Engineer: The target is an RNA methyltransferase from Nitrososphaerota: MRKFNLIVTTLRGQENLAAIELEDLLRSLGDESPQVSLTSVAGLITARTNLDPFEVINKVREIIKEEPWRIGNLMRLIPIEEVVESNLEEISQVVEKLSSKIPEDATFRITIEKRHTSLSSSEIIEMAAKKVNRKVNLKNPDWIILIEVVGAFTGISVIKPDQILSIAKLQKIR

The starting minibinder is: MTEEEKRIAEAKEKFKPIAEEEAKELGYTRVEIIKFKKNDKWVLAAIFSNDPDGEPVDGGIFEV

The predicted pose of the binder on its target:
Amino acid sequence: MRKFNLIVTTLRGQENLAAIELEDLLRSLGDESPQVSLTSVAGLITARTNLDPFEVINKVREIIKEEPWRIGNLMRLIPIEEVVESNLEEISQVVEKLSSKIPEDATFRITIEKRHTSLSSSEIIEMAAKKVNRKVNLKNPDWIILIEVVGAFTGISVIKPDQILSIAKLQKIR
Amino acid sequence: MTEEEKRIAEAKEKFKPIAEEEAKELGYTRVEIIKFKKNDKWVLAAIFSNDPDGEPVDGGIFEV
């Protein structure tokens, strides 16, 4: 099992340019050996960085504000806390573990994106929801349980809504 | 139809327009409402998608 801690989306057909850009970006932020990978999914690449992925999100948000021209081929930047094999049991265990981040009086929702899998979204939601005893708020959650299925591997994070960075929306896509 | 099924059907009718409005605000075109048991209570969840086959999705739980 290979552990990425960033998922990055691009326009289809721009994955190679995006991978080069992401590697350069992570190096400029202080990662001397970022590991950026193409995937079998069009418009999606992954990375393993020695940097804190949540700090990467924060720093990139500042770059977009001050130097928007530095980022041309990255559309979304998604922090990943855990990677497991794409099966219900392993996903369930990680969701239970990470859900302790959600305060008792906070609300959440589950967001799933799946690619190249036969896993059922309803089964994933049902299984994950059974592990989390917090109130749901679909519209204005305090926390998001993020489940990103990428073929044989699934990235999972429990995050605040603003911790997924939509670079394209911030730059008003060219 | 049993009393339980009637209660769930009524809950689905109340839940569906809420889920449809949220799906629209999030940019999804399809909504599927599912039910399952959690702690001996029926709960409803919404699955959002742009693909007729239901991918990608957002979801959540509401208790019935």

Analyst: Every structure and binding effect discussed here is a computed prediction rather than a measurement.

Engineer: With the binder swaps Leu26 to Gln, Pro56 to Gly and Gly60 to Ala, does the mutant hold onto the target as well as before?

Analyst: Yes, and it is predicted to hold better. Gln26, on the binder's helix, hydrogen-bonds to target Arg109, which leucine only grazes. On the third strand, Ala60 rests against target Leu138, while Gly56 loosens contact with target Glu113. No single swap can take the credit, and all three become the baseline.

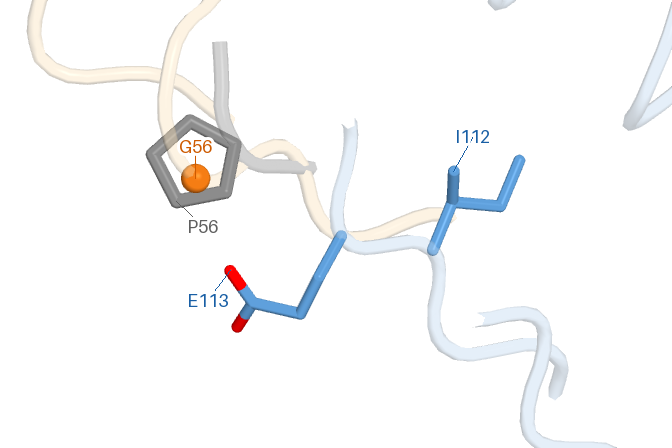
Pro56 to Gly near target Ile112 and Glu113, with the old side chain gray, the new orange and target residues blue. Each close-up shows one of several predicted models, with close polar atoms joined by dashes; the text counts only contacts that most of the models share.

Engineer: How do Glu22 to Gln, Ala60 to Asn and Phe62 to Lys look for binding?

Analyst: Poor; predicted binding deteriorates, and no reliable pose emerges. Removing Glu22's salt bridge to target Arg109, or putting polar asparagine beside target Leu138, may be responsible. The baseline stays.

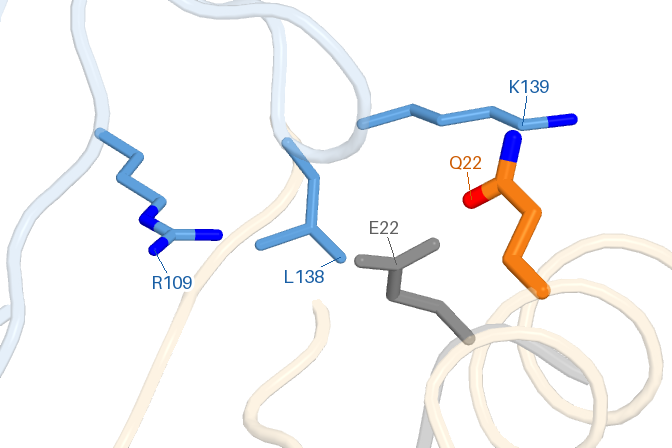
Glu22 to Gln, with target Arg109, Leu138 and Lys139.

Engineer: Is binding increased, decreased or unchanged by Glu22 to Phe, Glu25 to Arg and Gln26 to Lys?

Analyst: Decreased, in the prediction. The helix loses its salt bridges to target Arg109 and Lys139 and places positive charges beside both, probably turning attraction into repulsion.

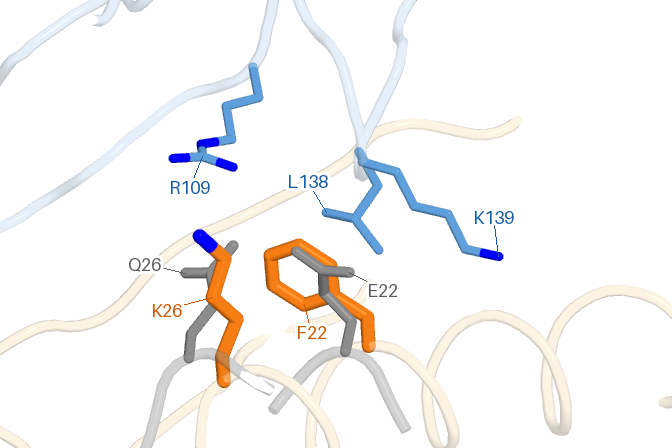
Glu22 to Phe and Gln26 to Lys, with target Arg109, Leu138 and Lys139.

Engineer: Weaker or stronger: the binder with Ala46 to Leu and Ile61 to Gly?

Analyst: Far weaker, as modelled, with no dependable pose. Glycine removes the side chain covering target Ala129 and Val136, a plausible cost. Ala46 has no steady target contact, though leucine there could disturb the binder's fold.

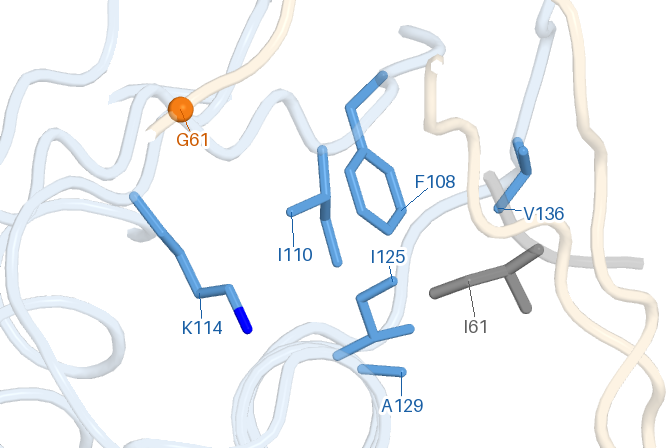
Ile61 to Gly, laid onto the earlier pose, with target residues including Ala129 and Val136.

Engineer: What happens if we go with Glu25 to Arg, Gln26 to Ile and Asn39 to Val?

Analyst: Predicted binding gets weaker. Position 25 gives up its salt bridge to target Lys139 and brings a positive charge near target Arg109. The two hydrophobic replacements cannot make the old hydrogen bonds to target Arg109 and Asn133.

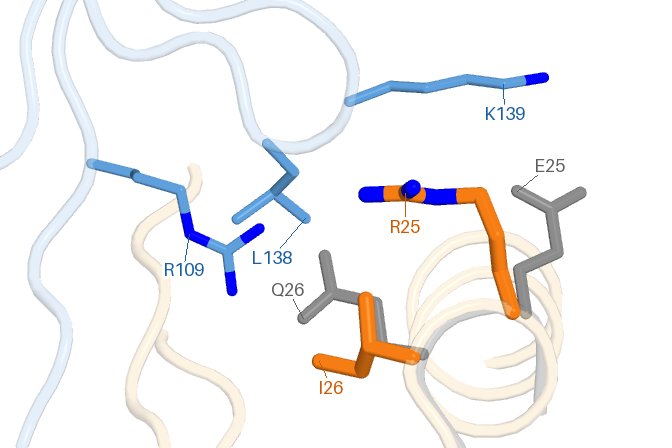
Glu25 to Arg and Gln26 to Ile, with target Arg109, Leu138 and Lys139.

Engineer: Does the mutant with Gln26 to Tyr and Phe36 to His hold on as well as the baseline?

Analyst: No, it is predicted to hold far less well. Phe36, on the first strand, lies across target Glu126, Ala129 and Lys130. Smaller, more polar histidine may cover them poorly, and Gln26's hydrogen bond is given up too, but the pose is too uncertain to settle the cause.

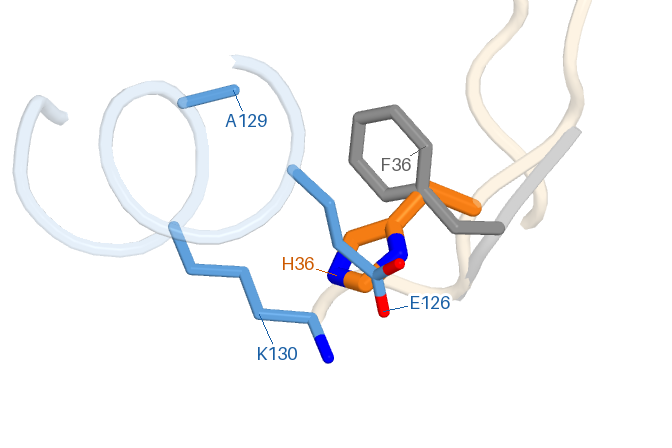
Phe36 to His, laid onto the earlier pose, with target Glu126, Ala129 and Lys130.

Engineer: How do Lys35 to Pro, Asp53 to Glu and Asp58 to Leu look?

Analyst: Very promising: predicted binding improves greatly, making this the baseline. Asp58 has polar contacts with target Arg109 and Thr111, whereas Leu58 nestles among target Phe108, Ile110, Ile125 and Val136 and pairs backbones with Ile110. Binder Pro52 and Gly54 also gain backbone hydrogen bonds to target Lys114, although the Glu25 salt bridge goes. Pro35 has no steady contact and Glu53 only skims target Lys114, so burying leucine is the likeliest cause, though it isn't tried alone.

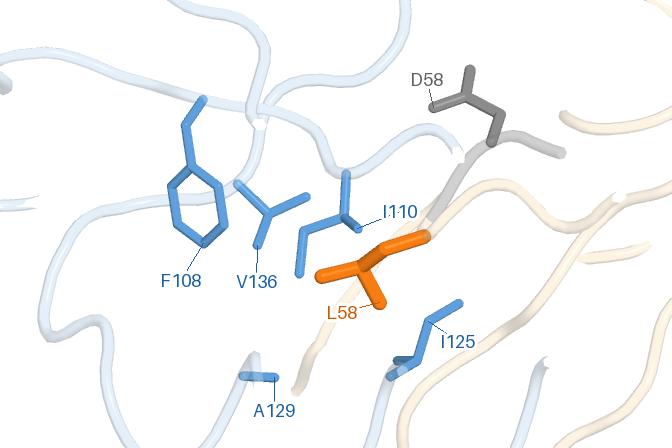
Asp58 to Leu, with the old binder laid onto the new pose, near target Phe108, Ile110, Ile125 and Val136.

Engineer: How would you classify the effect of Gln26 to Glu with Glu55 to Lys?

Analyst: Computed binding is greatly decreased. Glu26 gains a salt bridge to target Lys139, but position 55 loses its backbone hydrogen bond to target Ser121, and binder Gly54 loses its bond to target Lys114. Those losses may outweigh the new charge pair.

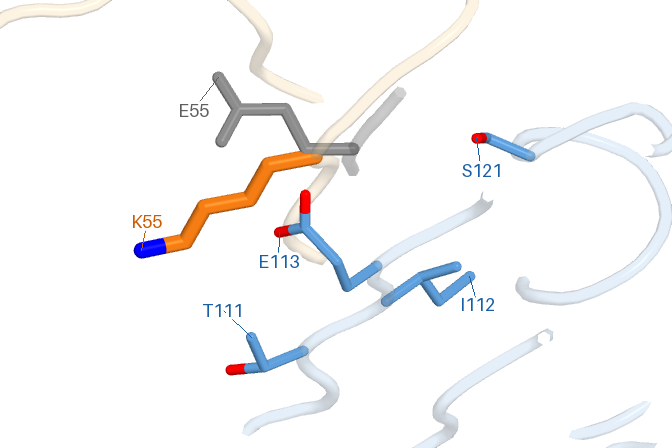
Glu55 to Lys, with target Thr111, Ile112, Glu113 and Ser121.

Engineer: Weaker or stronger with Glu32 to Gln and Glu55 to Arg?

Analyst: Much weaker, by prediction. Position 32 stays marginal, and Arg55 turns a like-charge pairing with target Glu113 into a salt bridge. However, it approaches target Arg76, and the backbone bonds to target Ser121 and Lys114 disappear, again suggesting that they matter more than matching one charge.

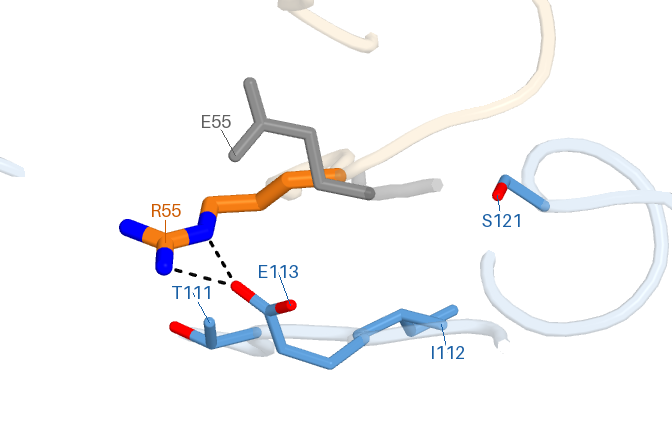
Glu55 to Arg, with target Thr111, Ile112, Glu113 and Ser121.

Engineer: What happens with Lys37 to Gln and Pro52 to Tyr?

Analyst: Modelled binding gets far weaker. Position 37 still only brushes target Lys130, but the backbone bonds from position 52 to target Lys114 and from Glu55 to target Ser121 are lost. Proline's rigidity may help shape this binder loop.

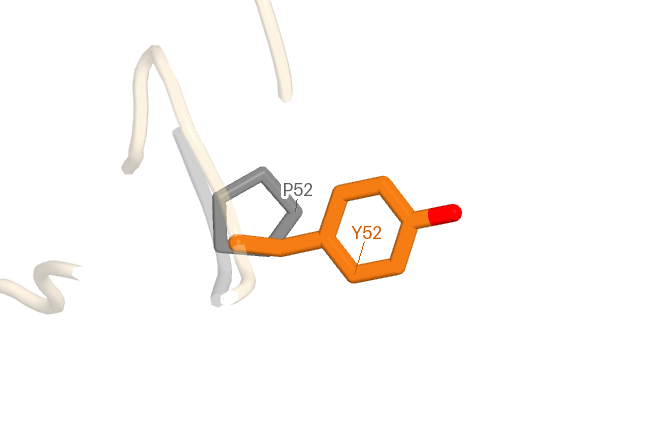
Pro52 to Tyr, with no target residue close enough to draw.

Engineer: Does the binder hold on as well with Lys38 to Arg and Glu55 to Asp?

Analyst: No, it is expected to hold less well. Lys38 hydrogen-bonds to the target backbone at Ala129 and Val132. Arginine keeps only the latter bond and leans on target Asn133 instead of Lys130. Asp55 retains the bond to target Ser121, so arginine's broader tip may be the poorer fit.

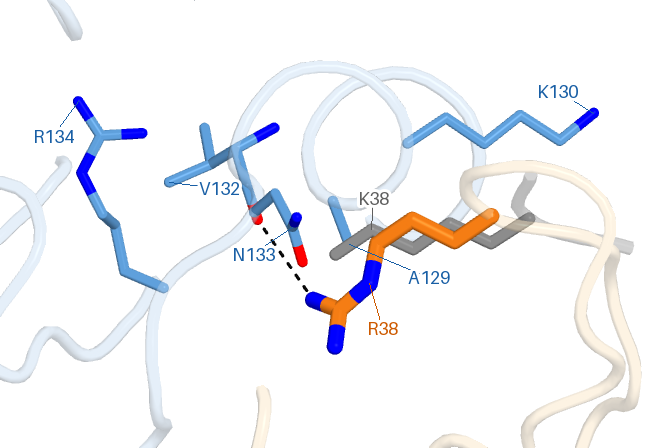
Lys38 to Arg, with target Ala129, Lys130, Val132 and Asn133.

Engineer: How do Pro52 to Arg, Gly56 to Val and Leu58 to Ile look?

Analyst: Very poor; predicted binding deteriorates sharply. The pose shifts, leaving Ile58 against target Arg109, outside the hydrophobic pocket. Positions 52 and 56 lose their backbone bonds to target Lys114 and Ile112. Side chains branching near the backbone may fit badly here, but the swaps' effects can't be separated.

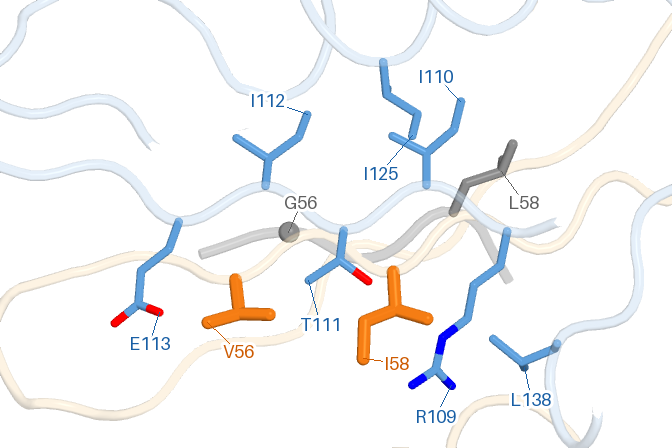
Leu58 to Ile and Gly56 to Val, with target Arg109 through Glu113.

Engineer: Increased, decreased or unchanged with Glu32 to Asp, Ile34 to Leu and Val57 to Thr?

Analyst: Greatly decreased, according to the prediction. Leu34 keeps the same partners, target Ser122 and Glu126, and the other two positions have little contact either way. Binder Leu58 loses touch with target Phe108, but the contacts don't readily explain so large a drop.

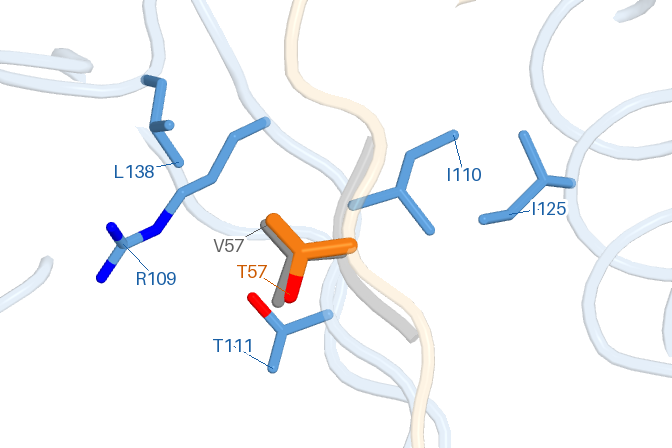
Val57 to Thr, with target Ile110, Thr111, Ile125 and Leu138.

Engineer: Weaker or stronger with Phe15 to Tyr and Phe62 to Lys?

Analyst: Stronger, as computed, and both swaps join the baseline. Neither position has a steady target contact before or after, so the contacts leave this gain unexplained.

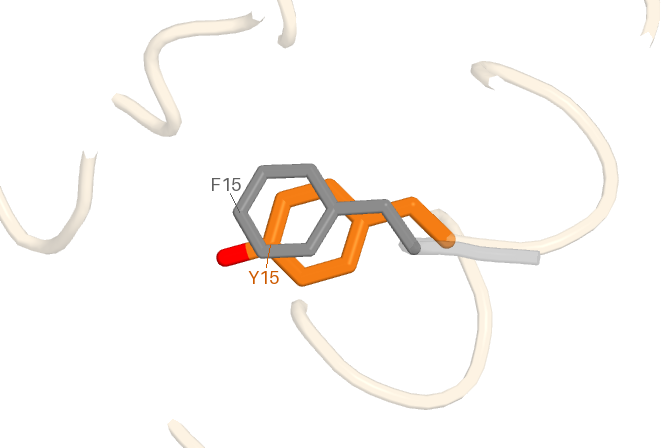
Phe15 to Tyr, with no target residue close enough to draw.

Engineer: What happens if we take Lys16 to Arg and Gln26 to Leu?

Analyst: Predicted binding weakens. Position 16 has no lasting target contact, and Leu26 meets target Leu138 and Lys139 just as glutamine does. The contacts offer no clear cause.

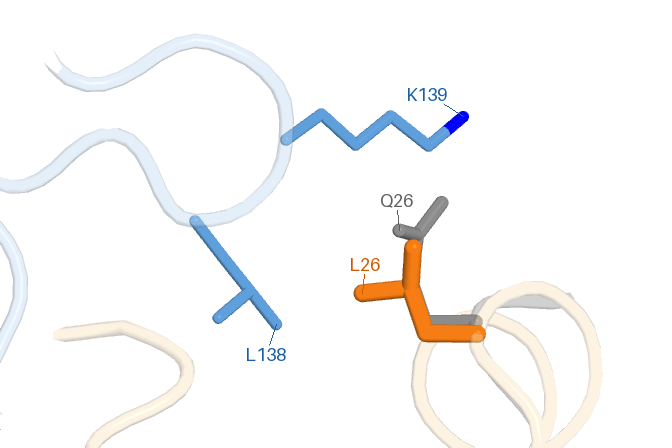
Gln26 to Leu, with target Leu138 and Lys139.

Engineer: Does the mutant with Ile34 to Thr, Gly56 to Ile and Leu58 to Tyr hold on as well?

Analyst: No, its modelled hold is far weaker. In a shifted pose, Tyr58 lies against target Arg109 and Thr111, perhaps because it fits the pocket poorly. Backbone bonds to target Ile112 and Lys114 vanish, and Thr34 lets go of target Ser122 and Glu126.

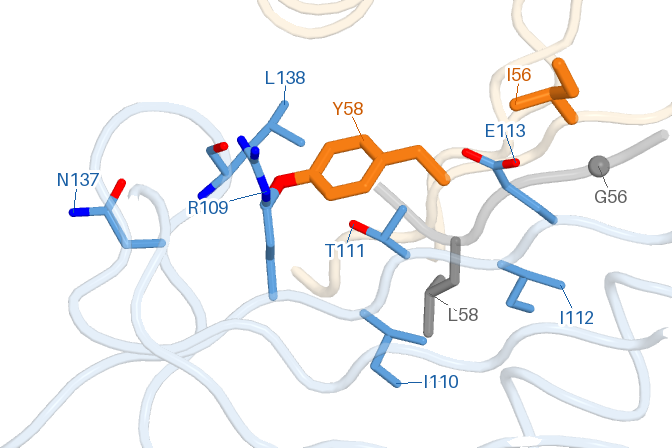
Leu58 to Tyr and Gly56 to Ile, with the old binder laid onto the new pose, near target Arg109 through Glu113.

Engineer: How do Phe36 to Met, Asn39 to His and Gly54 to Glu look?

Analyst: Poor; computed binding declines. Met36 trades target Lys130 for Ala129, His39 touches target Asn133 without the old hydrogen bond, and binder Lys38 loses its bond to target Ala129. Glu54 keeps its backbone pairing, so the cost more likely comes from the other two swaps.

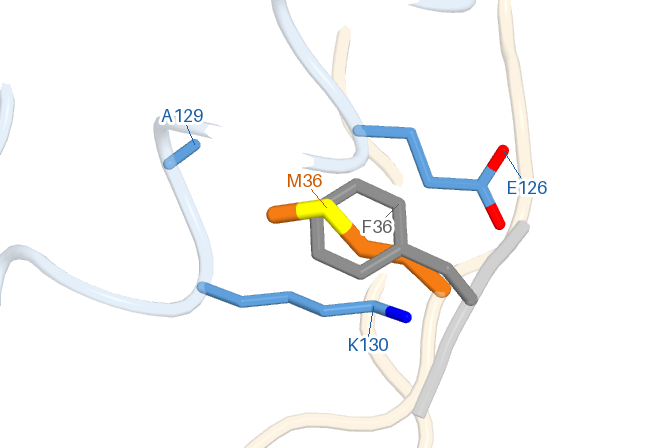
Phe36 to Met, with target Glu126, Ala129 and Lys130.

Engineer: How would you classify Gln26 to Leu, Gly56 to Glu and Leu58 to Pro?

Analyst: Predicted binding is greatly decreased. Proline lacks the backbone NH that could bond to target Ile110, and it reaches only Ile110 and Ile125 in the pocket. Leu26 keeps its partners, and Glu56 keeps its backbone bond while adding a hydrogen bond to target Ser121, leaving Pro58 the main suspect.

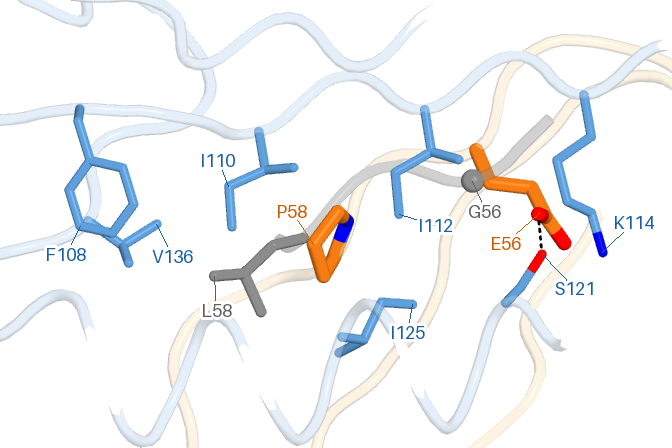
Leu58 to Pro and Gly56 to Glu, with target Phe108, Ile110, Ile112, Ser121, Ile125 and Val136.

Engineer: Weaker or stronger with Gly59 to Glu and Ile61 to Val?

Analyst: Far weaker in the prediction, with no trustworthy pose. Glutamate may force bulk and charge against hydrophobic target Val136 and Leu138, while valine shortens a side chain that rests on Val136.

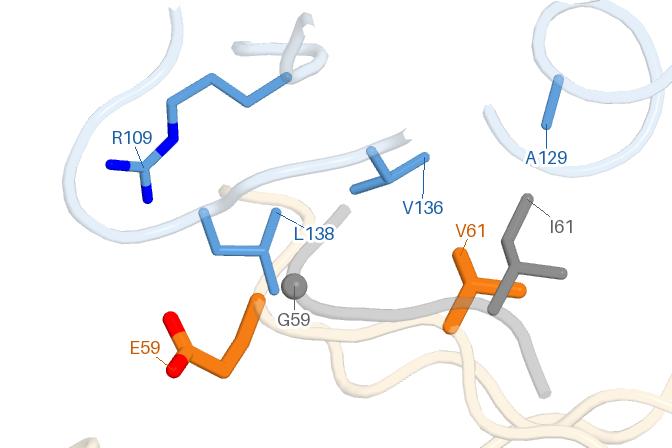
Gly59 to Glu and Ile61 to Val, with target Arg109, Ala129, Val136 and Leu138.

Engineer: Which design comes out best overall?

Analyst: The baseline carrying Tyr15, Gln26, Pro35, Glu53, Gly56, Leu58, Ala60 and Lys62. It is predicted to bind far better than the start, with a confidently modelled interface. Its sequence is: MTEEEKRIAEAKEKYKPIAEEEAKEQGYTRVEIIPFKKNDKWVLAAIFSNDPEGEGVLGAIKEV

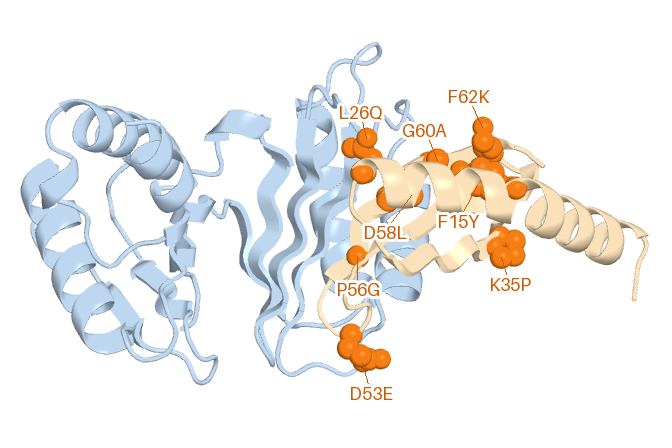
The whole final complex, with the target pale blue, the binder pale orange and side chains that differ from the start as orange spheres.

Engineer: What does this target want from a binder?

Analyst: The predictions favor backbone pairing along the target's strand, with binder Gly54, Gly56 and Leu58 bonded to target Lys114, Ile112 and Ile110. Leucine at 58 fills the neighboring hydrophobic pocket, while binder Pro52 and Glu55 add backbone bonds.

Along the target's helix, they favor hydrophobic binder residues Ile34, Phe36 and Ile47, with Lys38 and Asn39 making hydrogen bonds around its end. Binder Gln26, Phe48 and Ile61 cover the target loop bearing Val136, Leu138 and Lys139.

They disfavor positive charges facing target Arg109 and Lys139, basic residues at binder position 55, branched ones at 56, replacing Pro52 or Leu58, and shrinking Ile61. Every mutant combines swaps, so these preferences for individual positions remain inferences.